# Editing a minibinder against a zinicin-like metallopeptidase

The target is a zinicin-like metallopeptidase from Peptoniphilaceae, possibly one domain of it: MKVQEAVMDDRFDEMAEILDDAVDALPQEYLNGLNGGVLFSRKAIHDEEFNELYILGHYRVMGTVRAIELYYGSFMALFGHLPHEDLAYQLKETLYHELTHHLETLAGENDLELDDLAFMERYRRENE

The starting minibinder has 86 residues: NKRLGYVRMDLLDEDAFELILELDEELKKGNDGKAKKIAEKIKENFPDIEVEDLEDEEFEDFSMEEEDGEIRIKVGRYLIIIREEQ

Predicted complex (target, then binder):
Amino acid sequence: MKVQEAVMDDRFDEMAEILDDAVDALPQEYLNGLNGGVLFSRKAIHDEEFNELYILGHYRVMGTVRAIELYYGSFMALFGHLPHEDLAYQLKETLYHELTHHLETLAGENDLELDDLAFMERYRRENE
Amino acid sequence: NKRLGYVRMDLLDEDAFELILELDEELKKGNDGKAKKIAEKIKENFPDIEVEDLEDEEFEDFSMEEEDGEIRIKVGRYLIIIREEQ
């Protein structure tokens, strides 16, 4: 018996617009050094240790390239049923989490001021 | 003003992306011969990816940008373009 592939509403472009707007709204100095950009992939990624868990995003350093990767397939597996506003919240929370990793990495390399890290934490709280 | 934004990875094969990162690494090491071989490997293994050798110009920094359904990757003297066919 052939398992019928469900006809799922493709929400990739919807999320891409949310992501584009969220990145545009960020203080641009926090994107400094993120030369690989924010990457939005259709893949679903599982945790290596707990295969039932989905990974929503990664902050990656690949040689001299630094990028934030977000995984559409993982969002759909966990949050595909959510309406737009709730899905946007989840996407932004993930983006901000990975951006915090970027800023922490820069702080370790360049003695980034504590004020920048504290600002990002306050920003996250205000958007919860 | 250059803008860093998001890039859609549904257009970029993971193996191709790894080769592009390797290309960047070899170019930064000054290994232009190895870099050229990697660029040819990308063209050979991924015929939908355009790889332009600018010859006389170089990009100062690695970048990945998406615009109008194209991913544009600037790597040393190479401009790599991936687009979705419509």

The site centres on a target strand running from Val38 to Ser41. Binder Gly5 and Val7 hydrogen-bond to its backbone, while Val7, Met9 and Phe17 gather around target Leu39. To one side, the binder meets a target helix bearing Phe12, Asp13, Leu19 and Asp20. Elsewhere, its own first helix reaches target Lys43, Met62, Thr64 and Val65.

Every structure and binding outcome here is computed, not measured. Each mutant is made from the best design so far, called the parent, and replaces it only if predicted to be better.

## 1. Glu14→Met

The Glu14→Met mutant is predicted to be a worse binder than the parent. Glu14, on the binder's first helix, rests against target Lys43 and forms a salt bridge with it. Methionine has no charge to offer, a plausible cause, although the mutant cannot be placed reliably on the target.

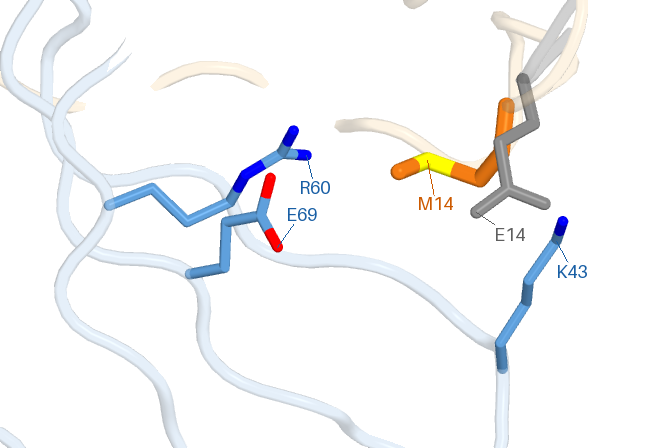
Glu14→Met, with the old side chain gray, the new one orange, and target Lys43, Arg60 and Glu69 blue. Here and below, any dashes link polar atoms that lie close in one sampled model; only those that persist from model to model count as bonds in the text.

## 2. Glu14→Leu and Ser63→Arg

Glu14→Leu with Ser63→Arg probably weakens binding, according to the calculation. Leucine cannot keep the salt bridge to target Lys43, while arginine puts bulk and charge on the binder's third strand, where serine only grazes target Asn35. The new contacts are uncertain, and neither edit can be blamed alone.

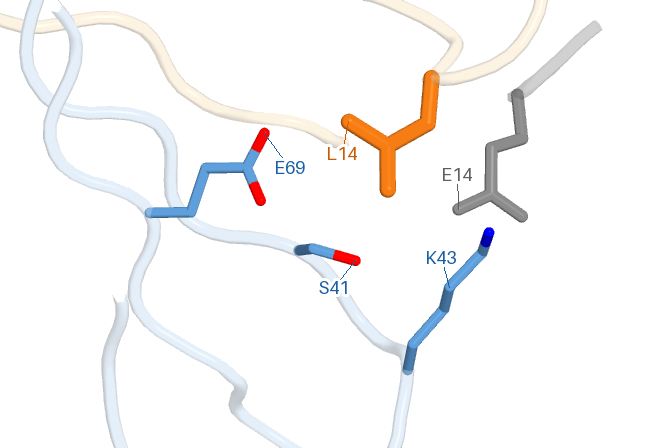
Glu14→Leu beside target Ser41, Lys43 and Glu69.

## 3. Asp15→Asn and Ala16→Pro

The predicted outcome of Asp15→Asn with Ala16→Pro is a loss against the parent. Neither original residue steadily touches the target, and the mutant has no dependable bound model. Proline lacks a backbone amide hydrogen and may disturb the binder's first helix, but its effect is not isolated.

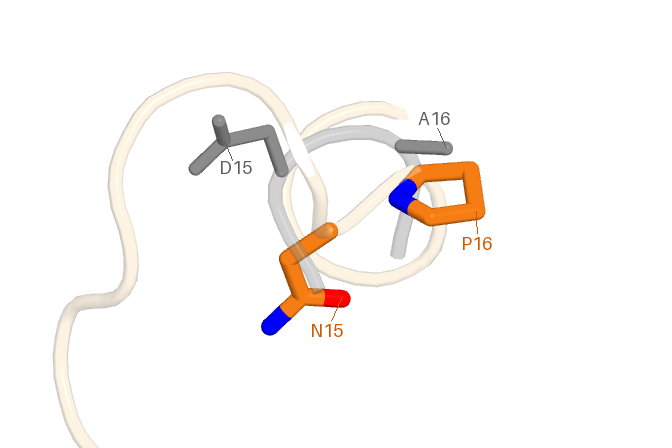
The Asp15→Asn and Ala16→Pro mutant laid onto the parent's pose.

## 4. Phe17→Lys

Following Phe17→Lys, the binder is expected to hold the target less tightly. Phe17 extends from the first helix onto target Leu39. Where lysine would settle is unclear, but a charged tip is probably a poor substitute for a ring against this hydrophobic side chain.

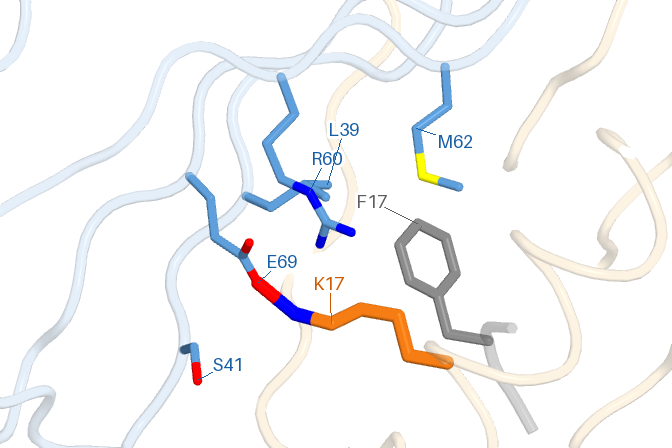
Phe17→Lys among target Leu39, Ser41, Arg60, Met62 and Glu69.

## 5. Arg8→Phe

The Arg8→Phe mutant looks neither better nor worse than the parent in the calculation. On the binder's first strand, a salt bridge to target Asp13 gives way to packing against target Leu39. The hydrophobic contact may offset the lost charge pair, and Arg8 stays.

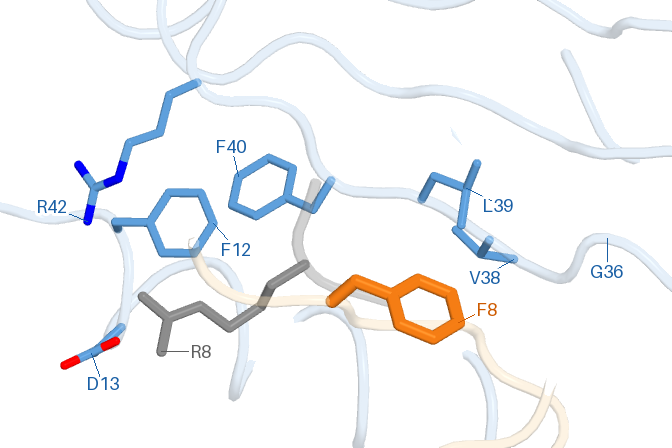
Arg8→Phe with nearby target residues, including Phe12, Asp13 and Leu39.

## 6. Leu21→Tyr

For Leu21→Tyr, the prediction is a probable drop in binding. Leu21, on the first helix, nestles against target Met62 and Val65. The larger, hydroxyl-tipped ring may fit this nonpolar patch poorly, though its position is too uncertain to tell.

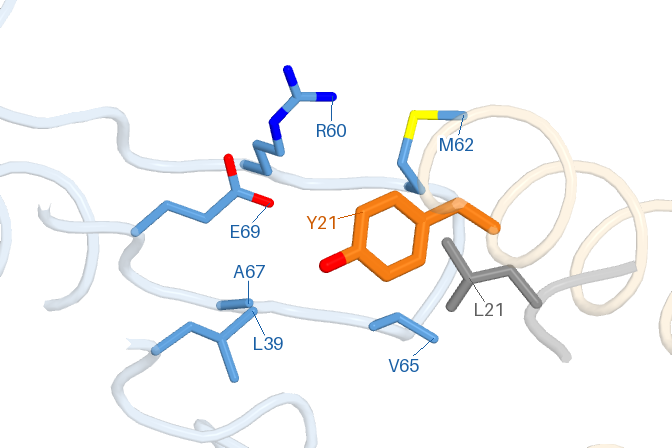
Leu21→Tyr amid target residues including Leu39, Met62 and Val65.

## 7. Asp10→Met

Compared with the parent, the computed outcome for Asp10→Met is a wash. Asp10 sits in a binder loop against target Phe12. Methionine could plausibly suit that aromatic neighbour too, but no trustworthy bound arrangement emerges to confirm it.

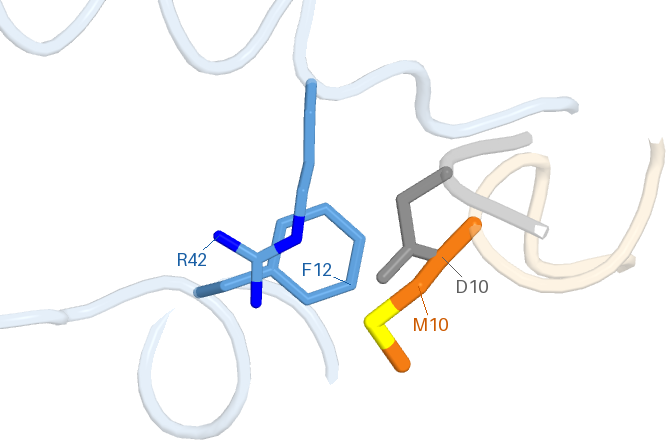
Asp10→Met near target Phe12 and Arg42.

## 8. Phe17→Met

After Phe17→Met, binding is predicted to be weaker. This replacement for the ring on target Leu39 is hydrophobic, though its contacts cannot be assigned. Since lysine and methionine both fall short, the position may need phenylalanine's broad, rigid shape as well as its nonpolar character.

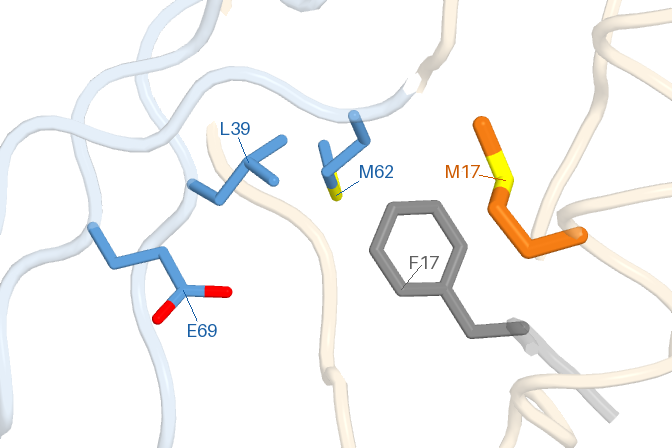
Phe17→Met with target Leu39, Met62 and Glu69.

## 9. Glu14→Asp and Asp24→Asn

The mutant carrying Glu14→Asp and Asp24→Asn is modelled as roughly the parent's equal. Aspartate retains the charge that pairs with target Lys43, and binder Asp24, further along the helix, only brushes target Thr64 and Val65. Keeping an acid at position 14 may suffice, but the second edit and an uncertain pose limit that inference.

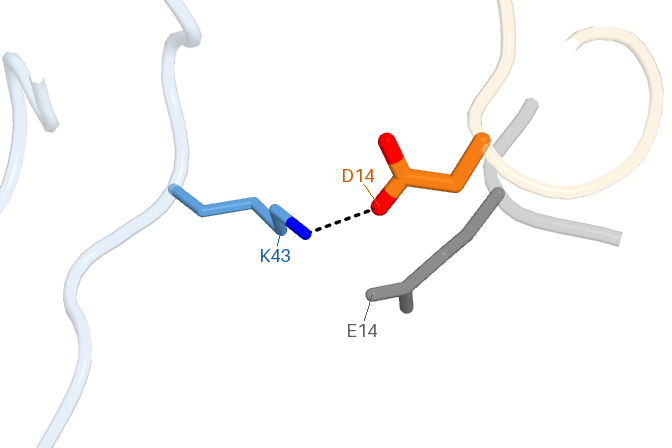
Glu14→Asp next to target Lys43.

## 10. Tyr6→Leu and Lys28→Gln

Tyr6→Leu with Lys28→Gln probably makes a far better binder, by the calculation. On the first strand, Tyr6 touches target Leu19 and Asp20; leucine keeps both and adds target Ala16, Val38 and Phe40. On the binder's helix, Gln28 still leans on target Thr64 but loses lysine's hydrogen bond to it.

A branched aliphatic side chain seems to fit well between the target's helix and strand, although the edits' contributions cannot be separated. Both pass into the new parent.

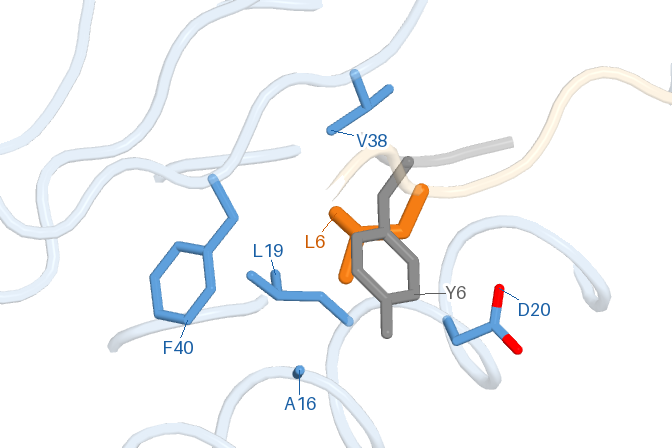
Tyr6→Leu among target Ala16, Leu19, Asp20, Val38 and Phe40.

## 11. Asp10→Glu

The predicted result of Asp10→Glu is a loss. In this parent, Asp10 touches target Phe12 and Arg42 and forms a salt bridge with the latter. Glutamate keeps the Arg42 interactions but leaves Phe12 and approaches target Asp13. Lost packing and repulsion between acids may explain the cost; methionine, tolerated in the earlier parent, would face no such repulsion.

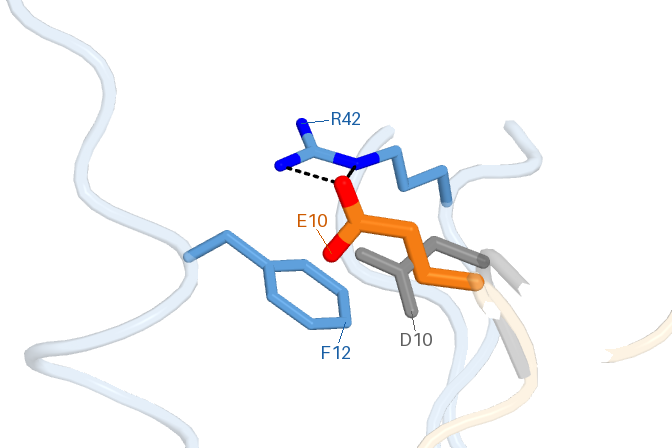
Asp10→Glu beside target Phe12 and Arg42.

## 12. Glu55→Asp

Following Glu55→Asp, the design is expected to bind about as tightly as the parent. Neither acid has a lasting target contact from this binder loop, so shortening the side chain probably matters little.

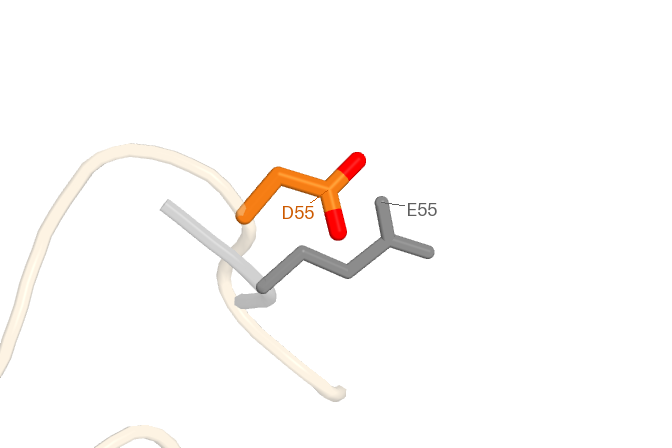
Glu55→Asp, with no target residue close enough to draw.

## 13. Arg8→Tyr and Phe62→Ile

The mutant with Arg8→Tyr and Phe62→Ile is predicted to bind far worse than the parent. Arg8 now lies against target Phe12 and Ala16 while pairing with Asp13, and binder Phe62 reaches from a loop to target Val65. Both sets of contacts are at risk, but the mutant's placement is unreliable. The earlier tolerance of a ring at position 8 casts some suspicion on Ile62 without isolating it.

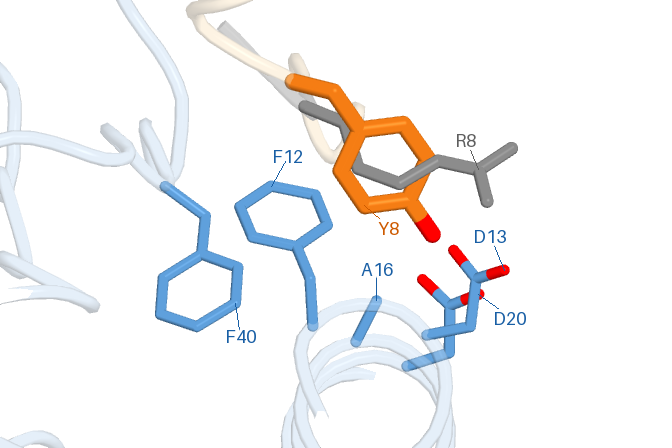
Arg8→Tyr near target residues including Phe12, Asp13 and Ala16.

## 14. Phe62→Arg

For Phe62→Arg, the calculation points to a much poorer binder. A charged side chain replaces the ring against target Val65, and no convincing bound pose results. This single edit suggests that hydrophobic packing from the loop matters, though an effect on the binder's own fold is also possible.

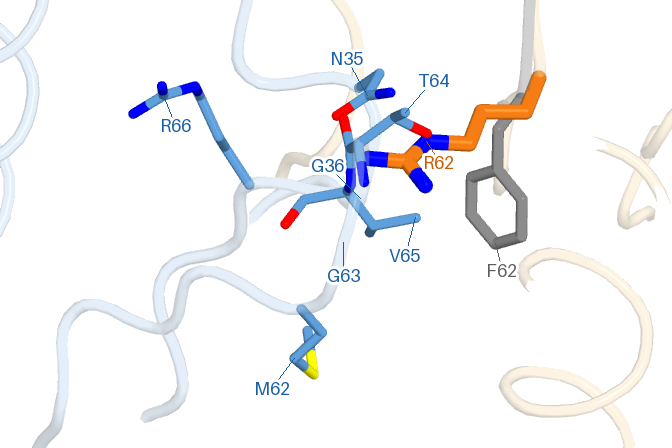
Phe62→Arg laid onto the parent's pose, near target residues including Asn35, Met62 and Val65.

## 15. Glu14→Gln

Relative to the parent, Glu14→Gln brings a computed loss in binding. Glutamine touches target Lys43 but cannot reproduce glutamate's salt bridge. Because the two side chains are nearly the same size, this is the clearest sign that negative charge matters here, in line with the methionine, leucine and aspartate mutants.

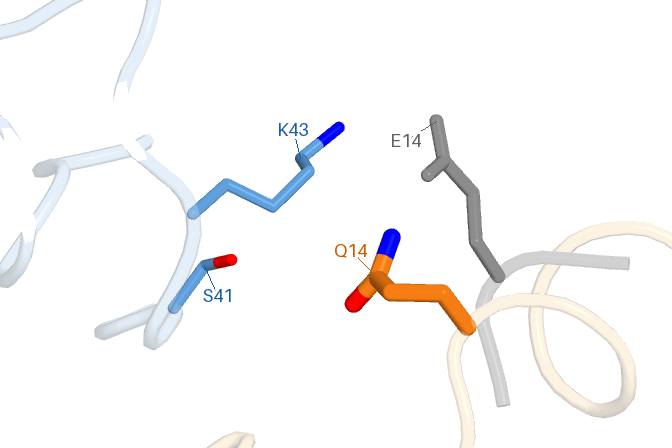
Glu14→Gln with target Ser41 and Lys43.

## 16. Leu4→Pro

After Leu4→Pro, the binder is predicted to hold the target far more tightly. In the binder's opening loop, proline keeps leucine's contacts with target Leu31 and Leu34 and gives up Gly37. The additions come next door: binder Arg3 now hydrogen-bonds to target Gln28 and the backbone of target Val23, and rests against Leu31.

Proline restricts backbone rotation, so it may hold the loop in a shape that presents Arg3 to these partners. This mutant becomes the parent.

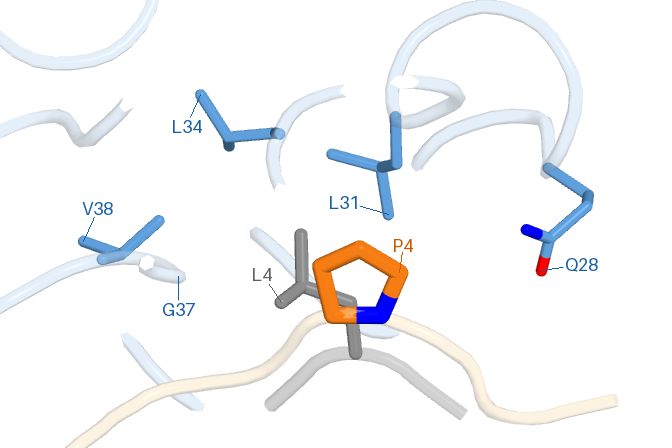
Leu4→Pro among target Gln28, Leu31, Leu34, Gly37 and Val38.

## 17. Asp15→Glu

The Asp15→Glu mutant looks level with the parent in predicted binding. This position on the first helix keeps its charge and has no consistent target contact before or after, which fits a neutral result.

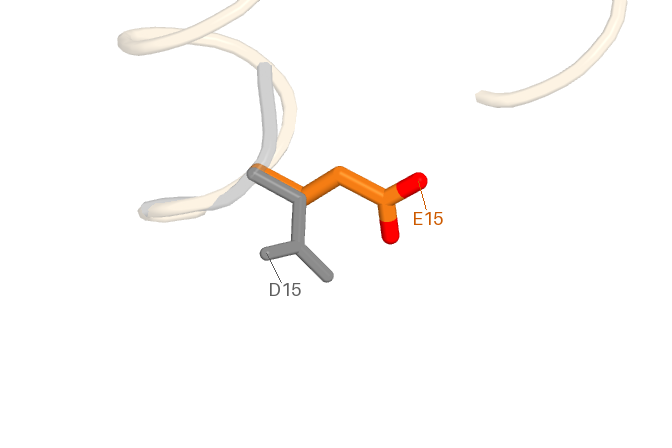
Asp15→Glu, with no target residue within drawing distance.

## 18. Arg8→Met and Met9→Leu

Arg8→Met with Met9→Leu is probably far worse for binding, as computed. Binder position 8 still touches target Phe12 and Ala16. Position 9, in the adjoining loop, still meets target Leu39, Phe40 and Ser41 and keeps its backbone hydrogen bond to Phe40. A charge is removed and a branch added, but the unchanged contacts neither explain the drop nor single out an edit.

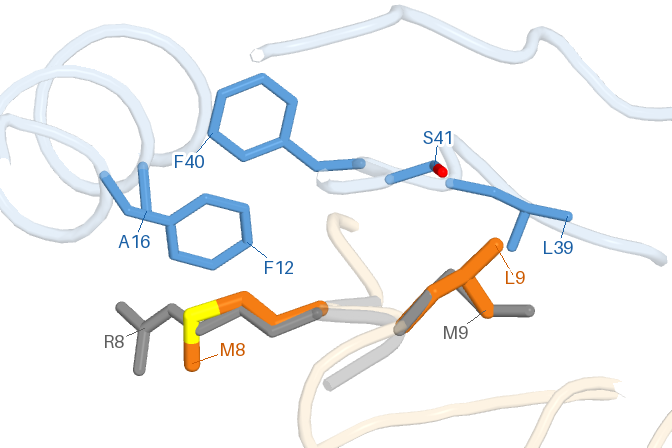
Arg8→Met and Met9→Leu with target Phe12, Ala16, Leu39, Phe40 and Ser41.

## 19. Leu11→Tyr

The predicted outcome for Leu11→Tyr is a gain over the parent. Neither side chain steadily touches the target from this binder loop, and elsewhere binder Leu21 loses its contact with target Val65. The contacts therefore leave the improvement unexplained. Tyr11 is kept.

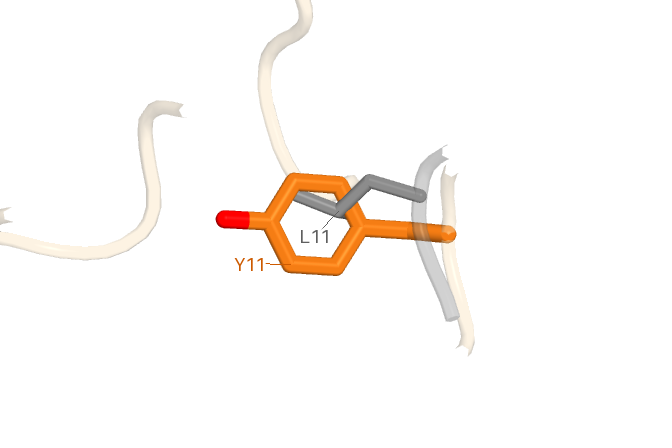
Leu11→Tyr, with no target residue near enough to show.

## The resulting design

The best design combines Leu4→Pro, Tyr6→Leu, Leu11→Tyr and Lys28→Gln. It is predicted to bind far better than the start, with a confidently modelled interface.

Its sequence is: NKRPGLVRMDYLDEDAFELILELDEELQKGNDGKAKKIAEKIKENFPDIEVEDLEDEEFEDFSMEEEDGEIRIKVGRYLIIIREEQ

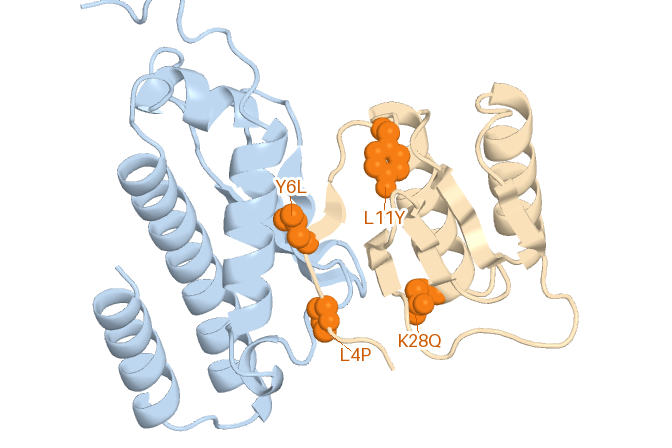
The whole final complex, with the target pale blue, the binder pale orange and side chains that differ from the start as orange spheres.

## What this target wants from a binder

The predictions favor backbone pairing along the target's strand, surrounded by well-fitted hydrophobic side chains. Binder Gly5, Val7 and Met9 supply the hydrogen bonds to target Val38 and Phe40, while binder Phe62 and Met64 bond to target Asn35. Leucine at position 6, introduced together with binder Gln28, packs between target Ala16, Leu19 and Val38. Phenylalanine is favored at position 17, against target Leu39, and at 62, against target Val65.

Around this core, the models favor proline at position 4 beside Arg3, which finally hydrogen-bonds to target Gln28 and the backbone of target Val23, Asp24 and Leu26. They also favor an acid at 14 for target Lys43, and aspartate over glutamate at 10 near target Arg42. Tyrosine at 11 helps for reasons unknown.

The changes to avoid, by these predictions, are neutralizing position 14, putting lysine or methionine at 17, tyrosine at 21 or arginine at 62. Asn15 with Pro16, Tyr8 with Ile62, and Met8 with Leu9 are disfavored as pairs, with the blame unassigned. Swapping one acid for another at 15 or 55, which make no steady target contact, offers no predicted benefit.